The target is a sulfurtransferase from a Legionellales bacterium.

Target sequence: MIKEISSSEAYGILQESVDAVLIDVRTKMEYEYVGHPKDSIHIALKEPPEWKTFSSFVHDVSSLLKEKFPDVGDLPSIKIFLICRSGKRSSEAALLLEADGYKYLFNVYDGFEGDKNINGHRNLINGWRFSNLPWEQN

Starting nanobody, numbered sequentially along the chain: EVQLVESGGGLVQTGGSLRLSCTASGSLSIFDPMGWYRQVPGTQYELVAGIISEGDTLYEDSVKGRFTISRDNAKNTLYLQMNSLKPEDTGMYYCAGYYESRSTSSWGQGTQVTVSS

Here is the predicted structure of the unmutated complex.
């Protein structure tokens, strides 16, 4: 079961949890240049121009978890928080992981940049950056 | 659905210049991020230059200072000005954009750039 969670709630749990990870599934362009949550792991779900879900995505997540949590014997017990721009790609990513047996999946529904306001601008009503949570950019 | 069509490619000598155009069949402003990618057939696509978050630009390190991306929303056209071209810039160049409201992207059939020594 995938839980829908805000960026602020996700940050709170991530600060208190030992076996938890935040995975940013956005494109390299978004992750590096728009910015990303501090301490997040980047595993893109898809990239332009083909814009197809990478067949390696689940394998790449598993590989990263083994590297990050070498002493954890049960990878499905790790809490996995998934974030994208505004919740859609991260929901797709969570469904793929659930199908592979991961049990503690959290979709950050307001994303990094959040929803557009009435003028079409992001970062003004919700999202990781709007909530003043720690973030970086290159 | 909005289609993207690339043009402006061709054969040019080392040190030459080309200007690529990417014309949208509708509003270009629906795409964020948007950019130029290149590929030699059988290899991975490489991001060349992008426009993000209403005008922030970025460039792959090997083209920085030589290439300039720009967007003209009134003409629904994305441009790539390529100066000081090198043989390693040879490839098929694609314009691509992400339309988050539909969770889709658009990209064209590409335009060939060939840089001879």
């Amino acid at each position: 079961m995938i839980k829908e969670i805000s960026s602020s709630e996700a940050y709170g749990i991530l600060q208190e949890s030992v076996d938890a990870v935040l995975i940013d599934v956005r494109t390299k362009m978004e992750y590096e240049y728009v910015g990303h949550p501090k301490d997040s792991i980047h595993i893109a779900l898809k990239e332009p121009p083909e814009w197809k879900t990478f067949s390696s995505f689940v394998h790449d997540v598993s590989s990263l978890l083994k590297e990050k949590f070498p002493d954890v014997g049960d990878l499905p017990s790790i809490k996995i928080f998934l974030i994208c721009r505004s919740g859609k790609r991260s929901s797709e990513a969570a469904l793929l992981l659930e199908a592979d047996g991961y049990k503690y999946l959290f979709n950050v529904y307001d994303g990094f940049e959040g929803d557009k306001n009435i003028n079409g601008h992001r970062n003004l009503i919700n999202g990781w950056r709007f909530s003043n949570l720690p973030w970086e950019q290159n | 659905e909005v289609q993207l069509v690339e043009s402006g490619g061709g054969l040019v000598q080392t040190g030459g210049s080309l200007r690529l155009s990417c014309t949208a069949s509708g509003s270009l402003s629906i795409f964020d991020p948007m950019g130029w990618y290149r590929q030699v057939p059988g290899t991975q696509y490489e991001l060349v230059a992008g426009i993000i978050s209403e005008g922030d630009t970025l460039y792959e390190d090997s083209v920085k200072g030589r290439f300039t991306i720009s967007r003209d929303n009134a003409k629904n056209t994305l441009y790539l000005q390529m100066n000081s071209l090198k043989p390693e810039d040879t490839g098929m160049y694609y314009c691509a954009g992400y339309y988050e409201s539909r969770s889709t992207s658009s990209w064209g059939q590409g335009t060939q750039v060939t840089v001879s020594s």

Every structure and binding outcome here comes from a computed prediction of the interface, not from a measurement.

Problem: In step 1, what do p.Leu58Met in CDR2 and p.Ser105Trp in CDR3 do to the starting nanobody?

Solution: The pair is predicted to weaken binding. Leu58 originally rests against target Met29 and Tyr33, and Ser105 against target Trp51, but the variant has no reliable pose. Tryptophan may be too bulky here, though neither edit is tested alone. The starting design remains the incumbent, the best so far.

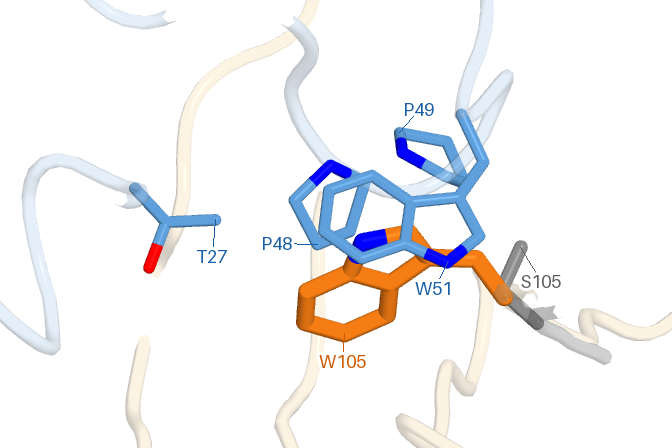
The p.Ser105Trp edit is overlaid on the earlier pose near target Pro49 and Trp51, with the old side chain gray, the new one orange and target residues blue. Only one of the repeated predictions is pictured each time, with dashes for its possible hydrogen bonds; the description keeps to bonds found in a majority of the models.

Problem: What does p.Leu58Ile do by itself?

Solution: It is expected to enhance affinity, and becomes part of the incumbent. Isoleucine touches the same target residues, Met29 and Tyr33. Its branch lies closer to the backbone, which may suit this hydrophobic patch, but the contacts alone do not explain the gain.

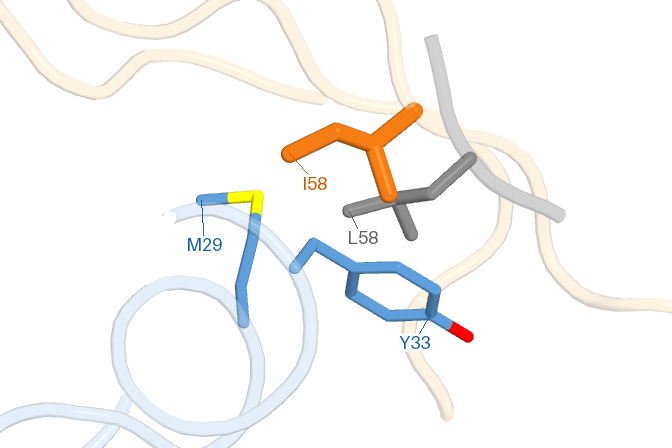
The p.Leu58Ile edit is shown with target Met29 and Tyr33.

Problem: How does the incumbent respond to p.Pro33Glu in CDR1 with p.Tyr98Val in CDR3?

Solution: Predicted binding strengthens, and both edits stay. Glu33 keeps proline's contact with target Met29 and adds a hydrogen bond to Thr27, despite the like charges of target Glu30 and Glu47 nearby. The smaller Val98 still meets target Trp51. As the pose shifts, binder Ile52 and Asp56 reach target Tyr33 while Ile58 leaves it, and binder Asp32 and Glu100 lose their salt bridges to target Arg85. Either edit could be responsible.

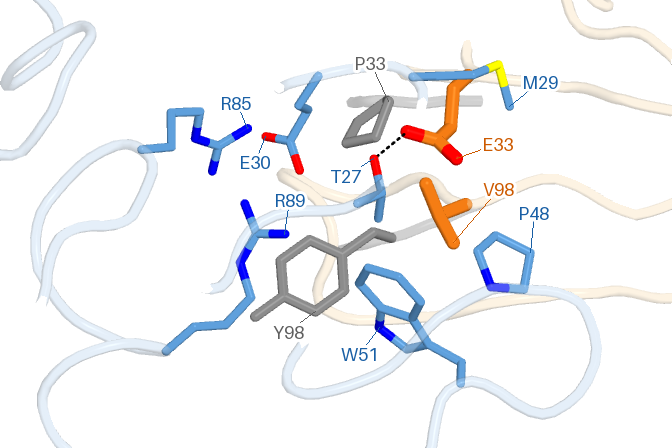
The p.Pro33Glu and p.Tyr98Val edits appear with target Thr27, Met29, Glu30 and Trp51.

Problem: What follows from combining p.Glu33Lys, p.Asp56Glu, p.Val98Phe and p.Ser105Asn?

Solution: This set is expected to reduce affinity and is dropped. The nanobody binds in a different pose. Lys33 trades target Thr27 and Met29 for Ser86, Tyr109 and a salt bridge to Asp115. Phe98 moves from target Trp51 to Asp115, while Glu56 and Asn105 lose their predecessors' hydrogen bonds and only graze the target. The new contacts apparently cannot replace the old ones.

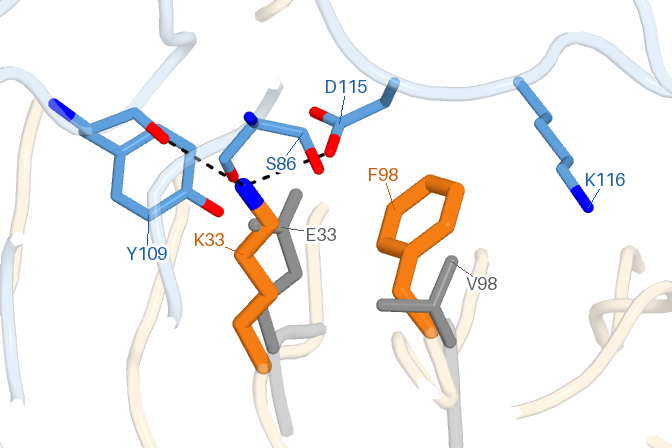
The p.Glu33Lys and p.Val98Phe edits are shown near target Ser86, Tyr109 and Asp115, with the old binder overlaid on the new pose.

Problem: What happens when CDR2 takes p.Gly50His and p.Asp56Gly?

Solution: Binding is predicted to weaken sharply, so the incumbent stands. No dependable pose emerges. Gly50 sits at the edge of target Met29, where a histidine ring may not fit, and glycine at 56 removes the side chain that hydrogen-bonds to target Tyr33.

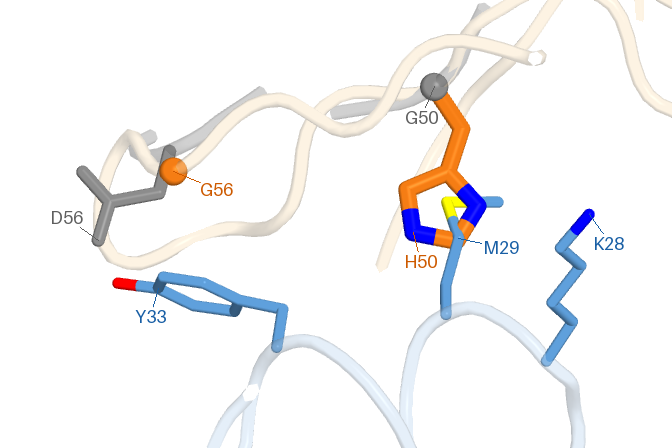
The p.Gly50His and p.Asp56Gly edits are laid onto the earlier pose beside target Lys28, Met29 and Tyr33.

Problem: How do the neighboring CDR1 edits p.Asp32Glu and p.Glu33Asn fare?

Solution: They are expected to reduce affinity greatly and are discarded. Beforehand, Asp32 only brushes target Arg85, while Glu33 engages Thr27 and Met29. The variant cannot be placed with confidence, but the shorter asparagine may be unable to reproduce glutamate's hydrogen bond.

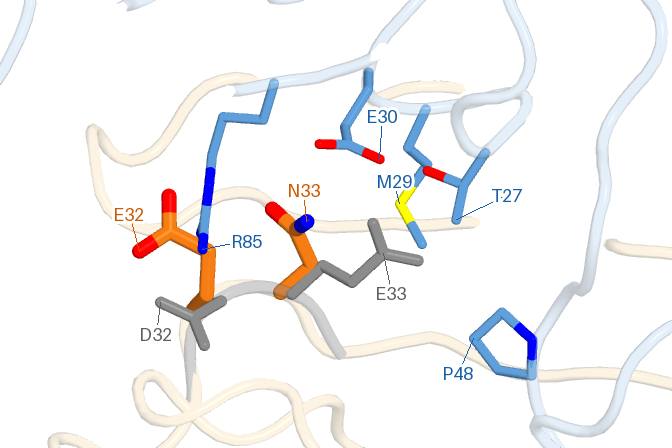
The p.Asp32Glu and p.Glu33Asn edits are overlaid on the earlier pose near target Thr27, Met29 and Arg85.

Problem: What if p.Asp32Glu is paired with p.Asp56Ala?

Solution: This pairing is predicted to strengthen binding, giving a new incumbent. Glu32 forms a salt bridge with target Arg85, plausibly thanks to its extra methylene. Ala56 gives up the hydrogen bond to target Tyr33 but still lies against it, and binder Ile52 gains contact with target Glu30. Since Glu32 is tolerated here, suspicion for the previous step falls on Asn33.

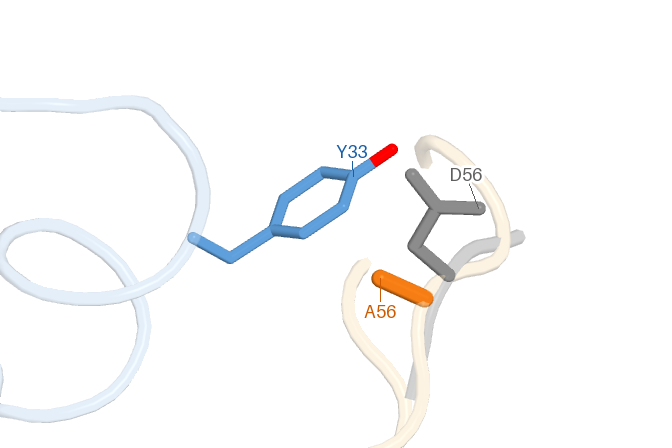
The p.Asp56Ala edit is shown beside target Tyr33.

Problem: What is the effect of p.Ser103Asp in CDR3?

Solution: Expected affinity is essentially unchanged, and the edit is not kept. Serine skims target Trp51, whereas aspartate makes a salt bridge with target Lys88. Exposed charge pairs often gain little, because both partners are already well solvated.

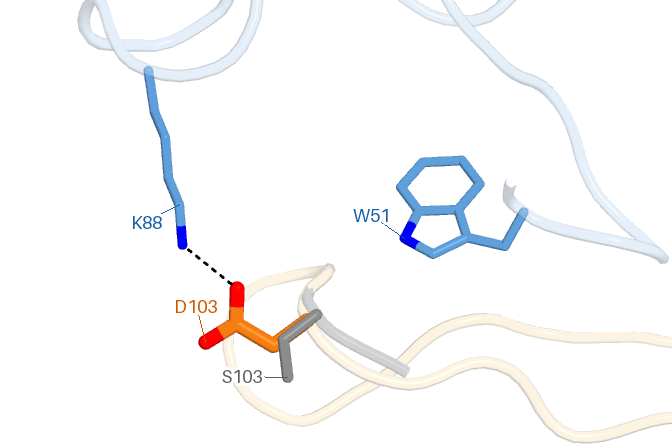
The p.Ser103Asp edit appears with target Trp51 and Lys88.

Problem: Where do p.Glu32Asp and p.Glu100Phe lead?

Solution: They lead to much weaker predicted binding, and both are dropped. Asp32 retains the salt bridge to target Arg85. Glu100 has no stable partner, but Phe100 settles against target Glu30, Trp51 and Arg85, and binder Ser103 gains a hydrogen bond to target Lys46. Meanwhile binder Ile52 and Arg102 lose target Glu30, including Arg102's salt bridge. The ring may be displacing a more useful neighbor.

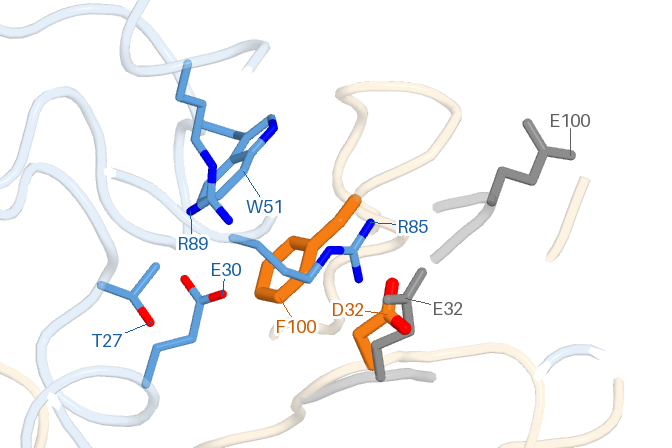
The p.Glu100Phe and p.Glu32Asp edits are shown near target Glu30, Trp51 and Arg85, with the old binder laid onto the new pose.

Problem: What does p.Ser101Asp do in CDR3?

Solution: It leaves predicted binding about the same, so the incumbent holds. Serine lies at the fringe of target Arg85 and Lys116, and aspartate merely grazes Arg85. Binder Glu100 regains its salt bridge to Arg85 and Ile58 returns to target Tyr33, with no clear net benefit.

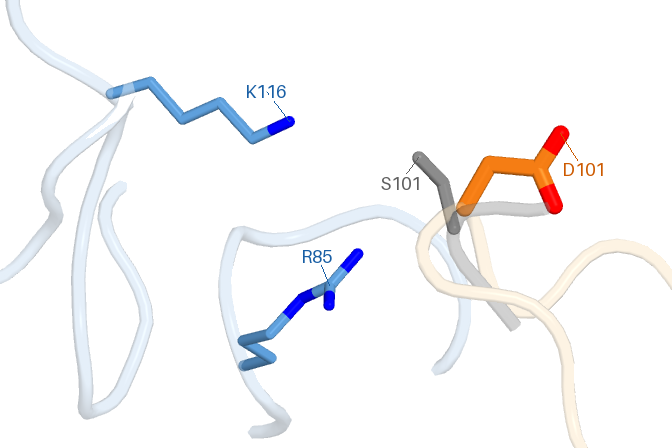
The p.Ser101Asp edit is shown near target Arg85 and Lys116.

Problem: How does p.Ile52Val affect the CDR2 interface?

Solution: The edit is expected to reduce affinity and is set aside. Ile52 spans target Met29, Glu30 and Tyr33, while valine, one carbon smaller, reaches only Tyr33. The lost packing probably accounts for the decline.

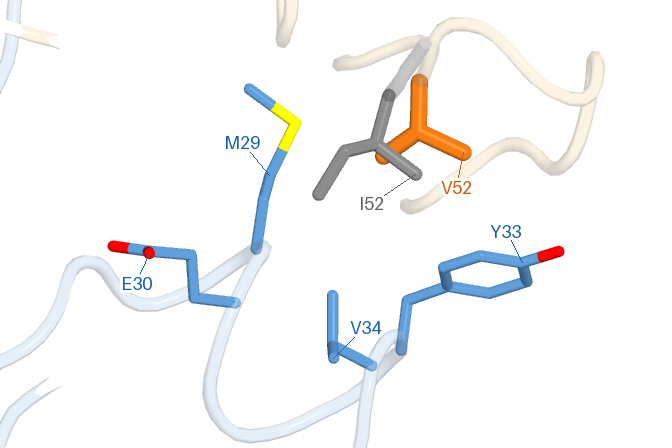
The p.Ile52Val edit appears with target Met29, Glu30, Tyr33 and Val34.

Problem: What comes of p.Glu54Gln in CDR2 together with p.Glu100Phe, p.Arg102Tyr and p.Ser103Asp in CDR3?

Solution: Together they are predicted to strengthen binding, and all four join the incumbent. Arg102 has a salt bridge to target Glu30 but sits close to the positive Arg85 and Arg89. Tyr102 packs against all three and Trp51, plausibly filling the site without that repulsion. Asp103 pairs with target Lys88, and positions 54 and 100 make no lasting contact before or after. Binder Ser101 gains a hydrogen bond to target Arg122, while Ser105 loses one to the Pro49 backbone. Tyr102 is a likely contributor, but it is not tested alone.

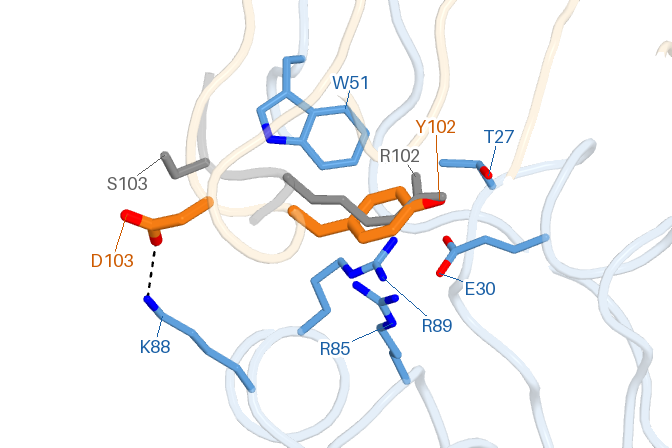
The p.Arg102Tyr and p.Ser103Asp edits are shown among target Glu30, Trp51, Arg85, Lys88 and Arg89.

Problem: What results from p.Ile58Leu in CDR2 with p.Ala96Leu in CDR3?

Solution: Expected affinity falls steeply, and the incumbent stays. Ile58 lies against target Met29 and Tyr33, and Ala96 against Pro49, but the variant has no trustworthy pose. Leu58 reverses an earlier gain yet allowed a pose in the starting design, so crowding by Leu96 may explain much of the loss.

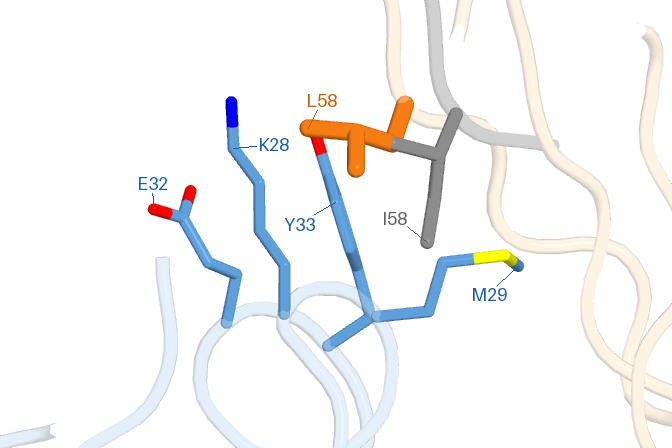
The p.Ile58Leu edit is shown with target Lys28, Met29 and Tyr33.

Problem: How do p.Glu33Met, p.Ile52Leu, p.Ser53Asp and p.Asp103Glu act together?

Solution: They are predicted to weaken binding substantially, and none is kept. Met33 still touches target Thr27 and Met29 but loses the hydrogen bond. Leu52 keeps only target Met29, giving up Glu30, Tyr33 and Val34. Asp53 loses serine's faint contacts, Glu103 fails to keep the salt bridge to target Lys88, and binder Ser101 lets go of target Arg122. Similar side chains seem not to be interchangeable here, though the blame cannot be divided.

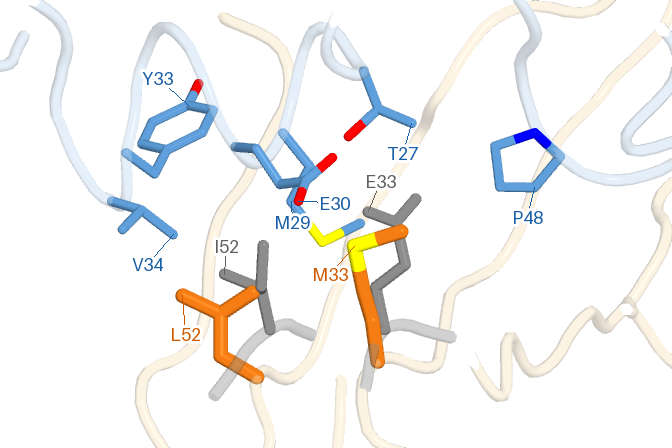
The p.Glu33Met and p.Ile52Leu edits appear with target Thr27, Met29, Glu30, Tyr33 and Val34.

Problem: What does p.Ile58Asp do?

Solution: It is expected to reduce affinity, so Ile58 remains. Aspartate preserves contact with target Met29 and Tyr33, adding a salt bridge to Lys28 and a hydrogen bond to Tyr33, while binder Ile52 loses target Glu30. Stripping water from a charge beside this hydrophobic patch may cost more than the new bonds return.

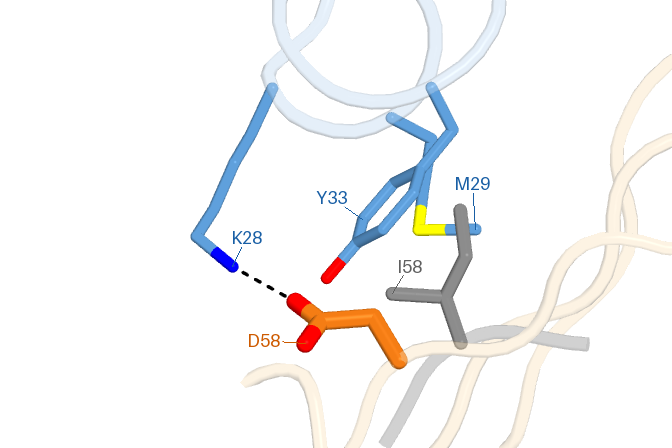
The p.Ile58Asp edit is shown with target Lys28, Met29 and Tyr33.

Problem: What is the outcome of p.Ser53Tyr, p.Val98Ile, p.Tyr102Gly and p.Asp103Asn?

Solution: Predicted binding is far weaker, and the set is dropped. Tyr53 finds no steady partner, and Ile98 matches valine's contacts with target Pro48 and Trp51. Gly102 gives up all of tyrosine's packing, and neutral Asn103 loses the salt bridge to target Lys88. Binder Glu33 and Ile52 also shed contacts. Removing the ring at 102 is a plausible main cause.

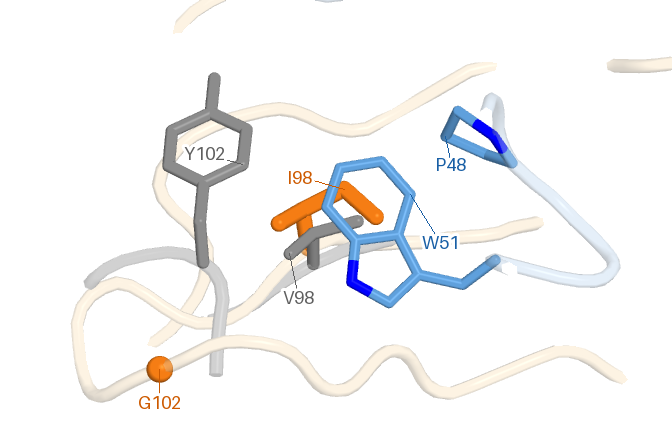
The p.Tyr102Gly and p.Val98Ile edits are shown near target Pro48 and Trp51, with the old binder overlaid on the new pose.

The best design comes from step 12, with a confidently modelled interface and far stronger predicted binding than the start. It carries p.Asp32Glu, p.Pro33Glu, p.Glu54Gln, p.Asp56Ala, p.Leu58Ile, p.Tyr98Val, p.Glu100Phe, p.Arg102Tyr and p.Ser103Asp.

Final sequence: EVQLVESGGGLVQTGGSLRLSCTASGSLSIFEEMGWYRQVPGTQYELVAGIISQGATIYEDSVKGRFTISRDNAKNTLYLQMNSLKPEDTGMYYCAGVYFSYDTSSWGQGTQVTVSS

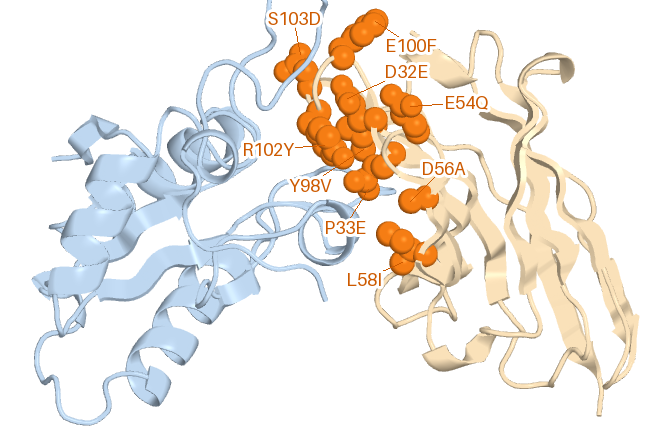
The whole final complex is shown with the target pale blue, the binder pale orange and side chains that differ from the start as orange spheres.

Against the target's helical patch around Met29, Tyr33 and Val34, the predictions favor hydrophobic side chains of particular shape: isoleucine at binder positions 52 and 58, supported by Leu47 and Ala56. The target loop from Pro48 to Trp51 is covered by framework Tyr37, Tyr45 and Trp107, alongside compact CDR3 residues Ala96, Val98 and Ser105.

The favored design also places an uncharged aromatic, Tyr102, among target Glu30, Trp51, Arg85 and Arg89. Binder Glu33 and Ser101 hydrogen-bond to target Thr27 and Arg122, while acidic Glu32 and Asp103 meet target Arg85 and Lys88.

The predictions disfavor shortening Ile52 or putting an acid at 58. With less certainty, since these edits come in groups, they argue against added bulk at binder positions 50, 96 and 105, replacing Glu33, or removing the ring at 102. They give little reason to add a salt bridge for its own sake, especially at the expense of packing.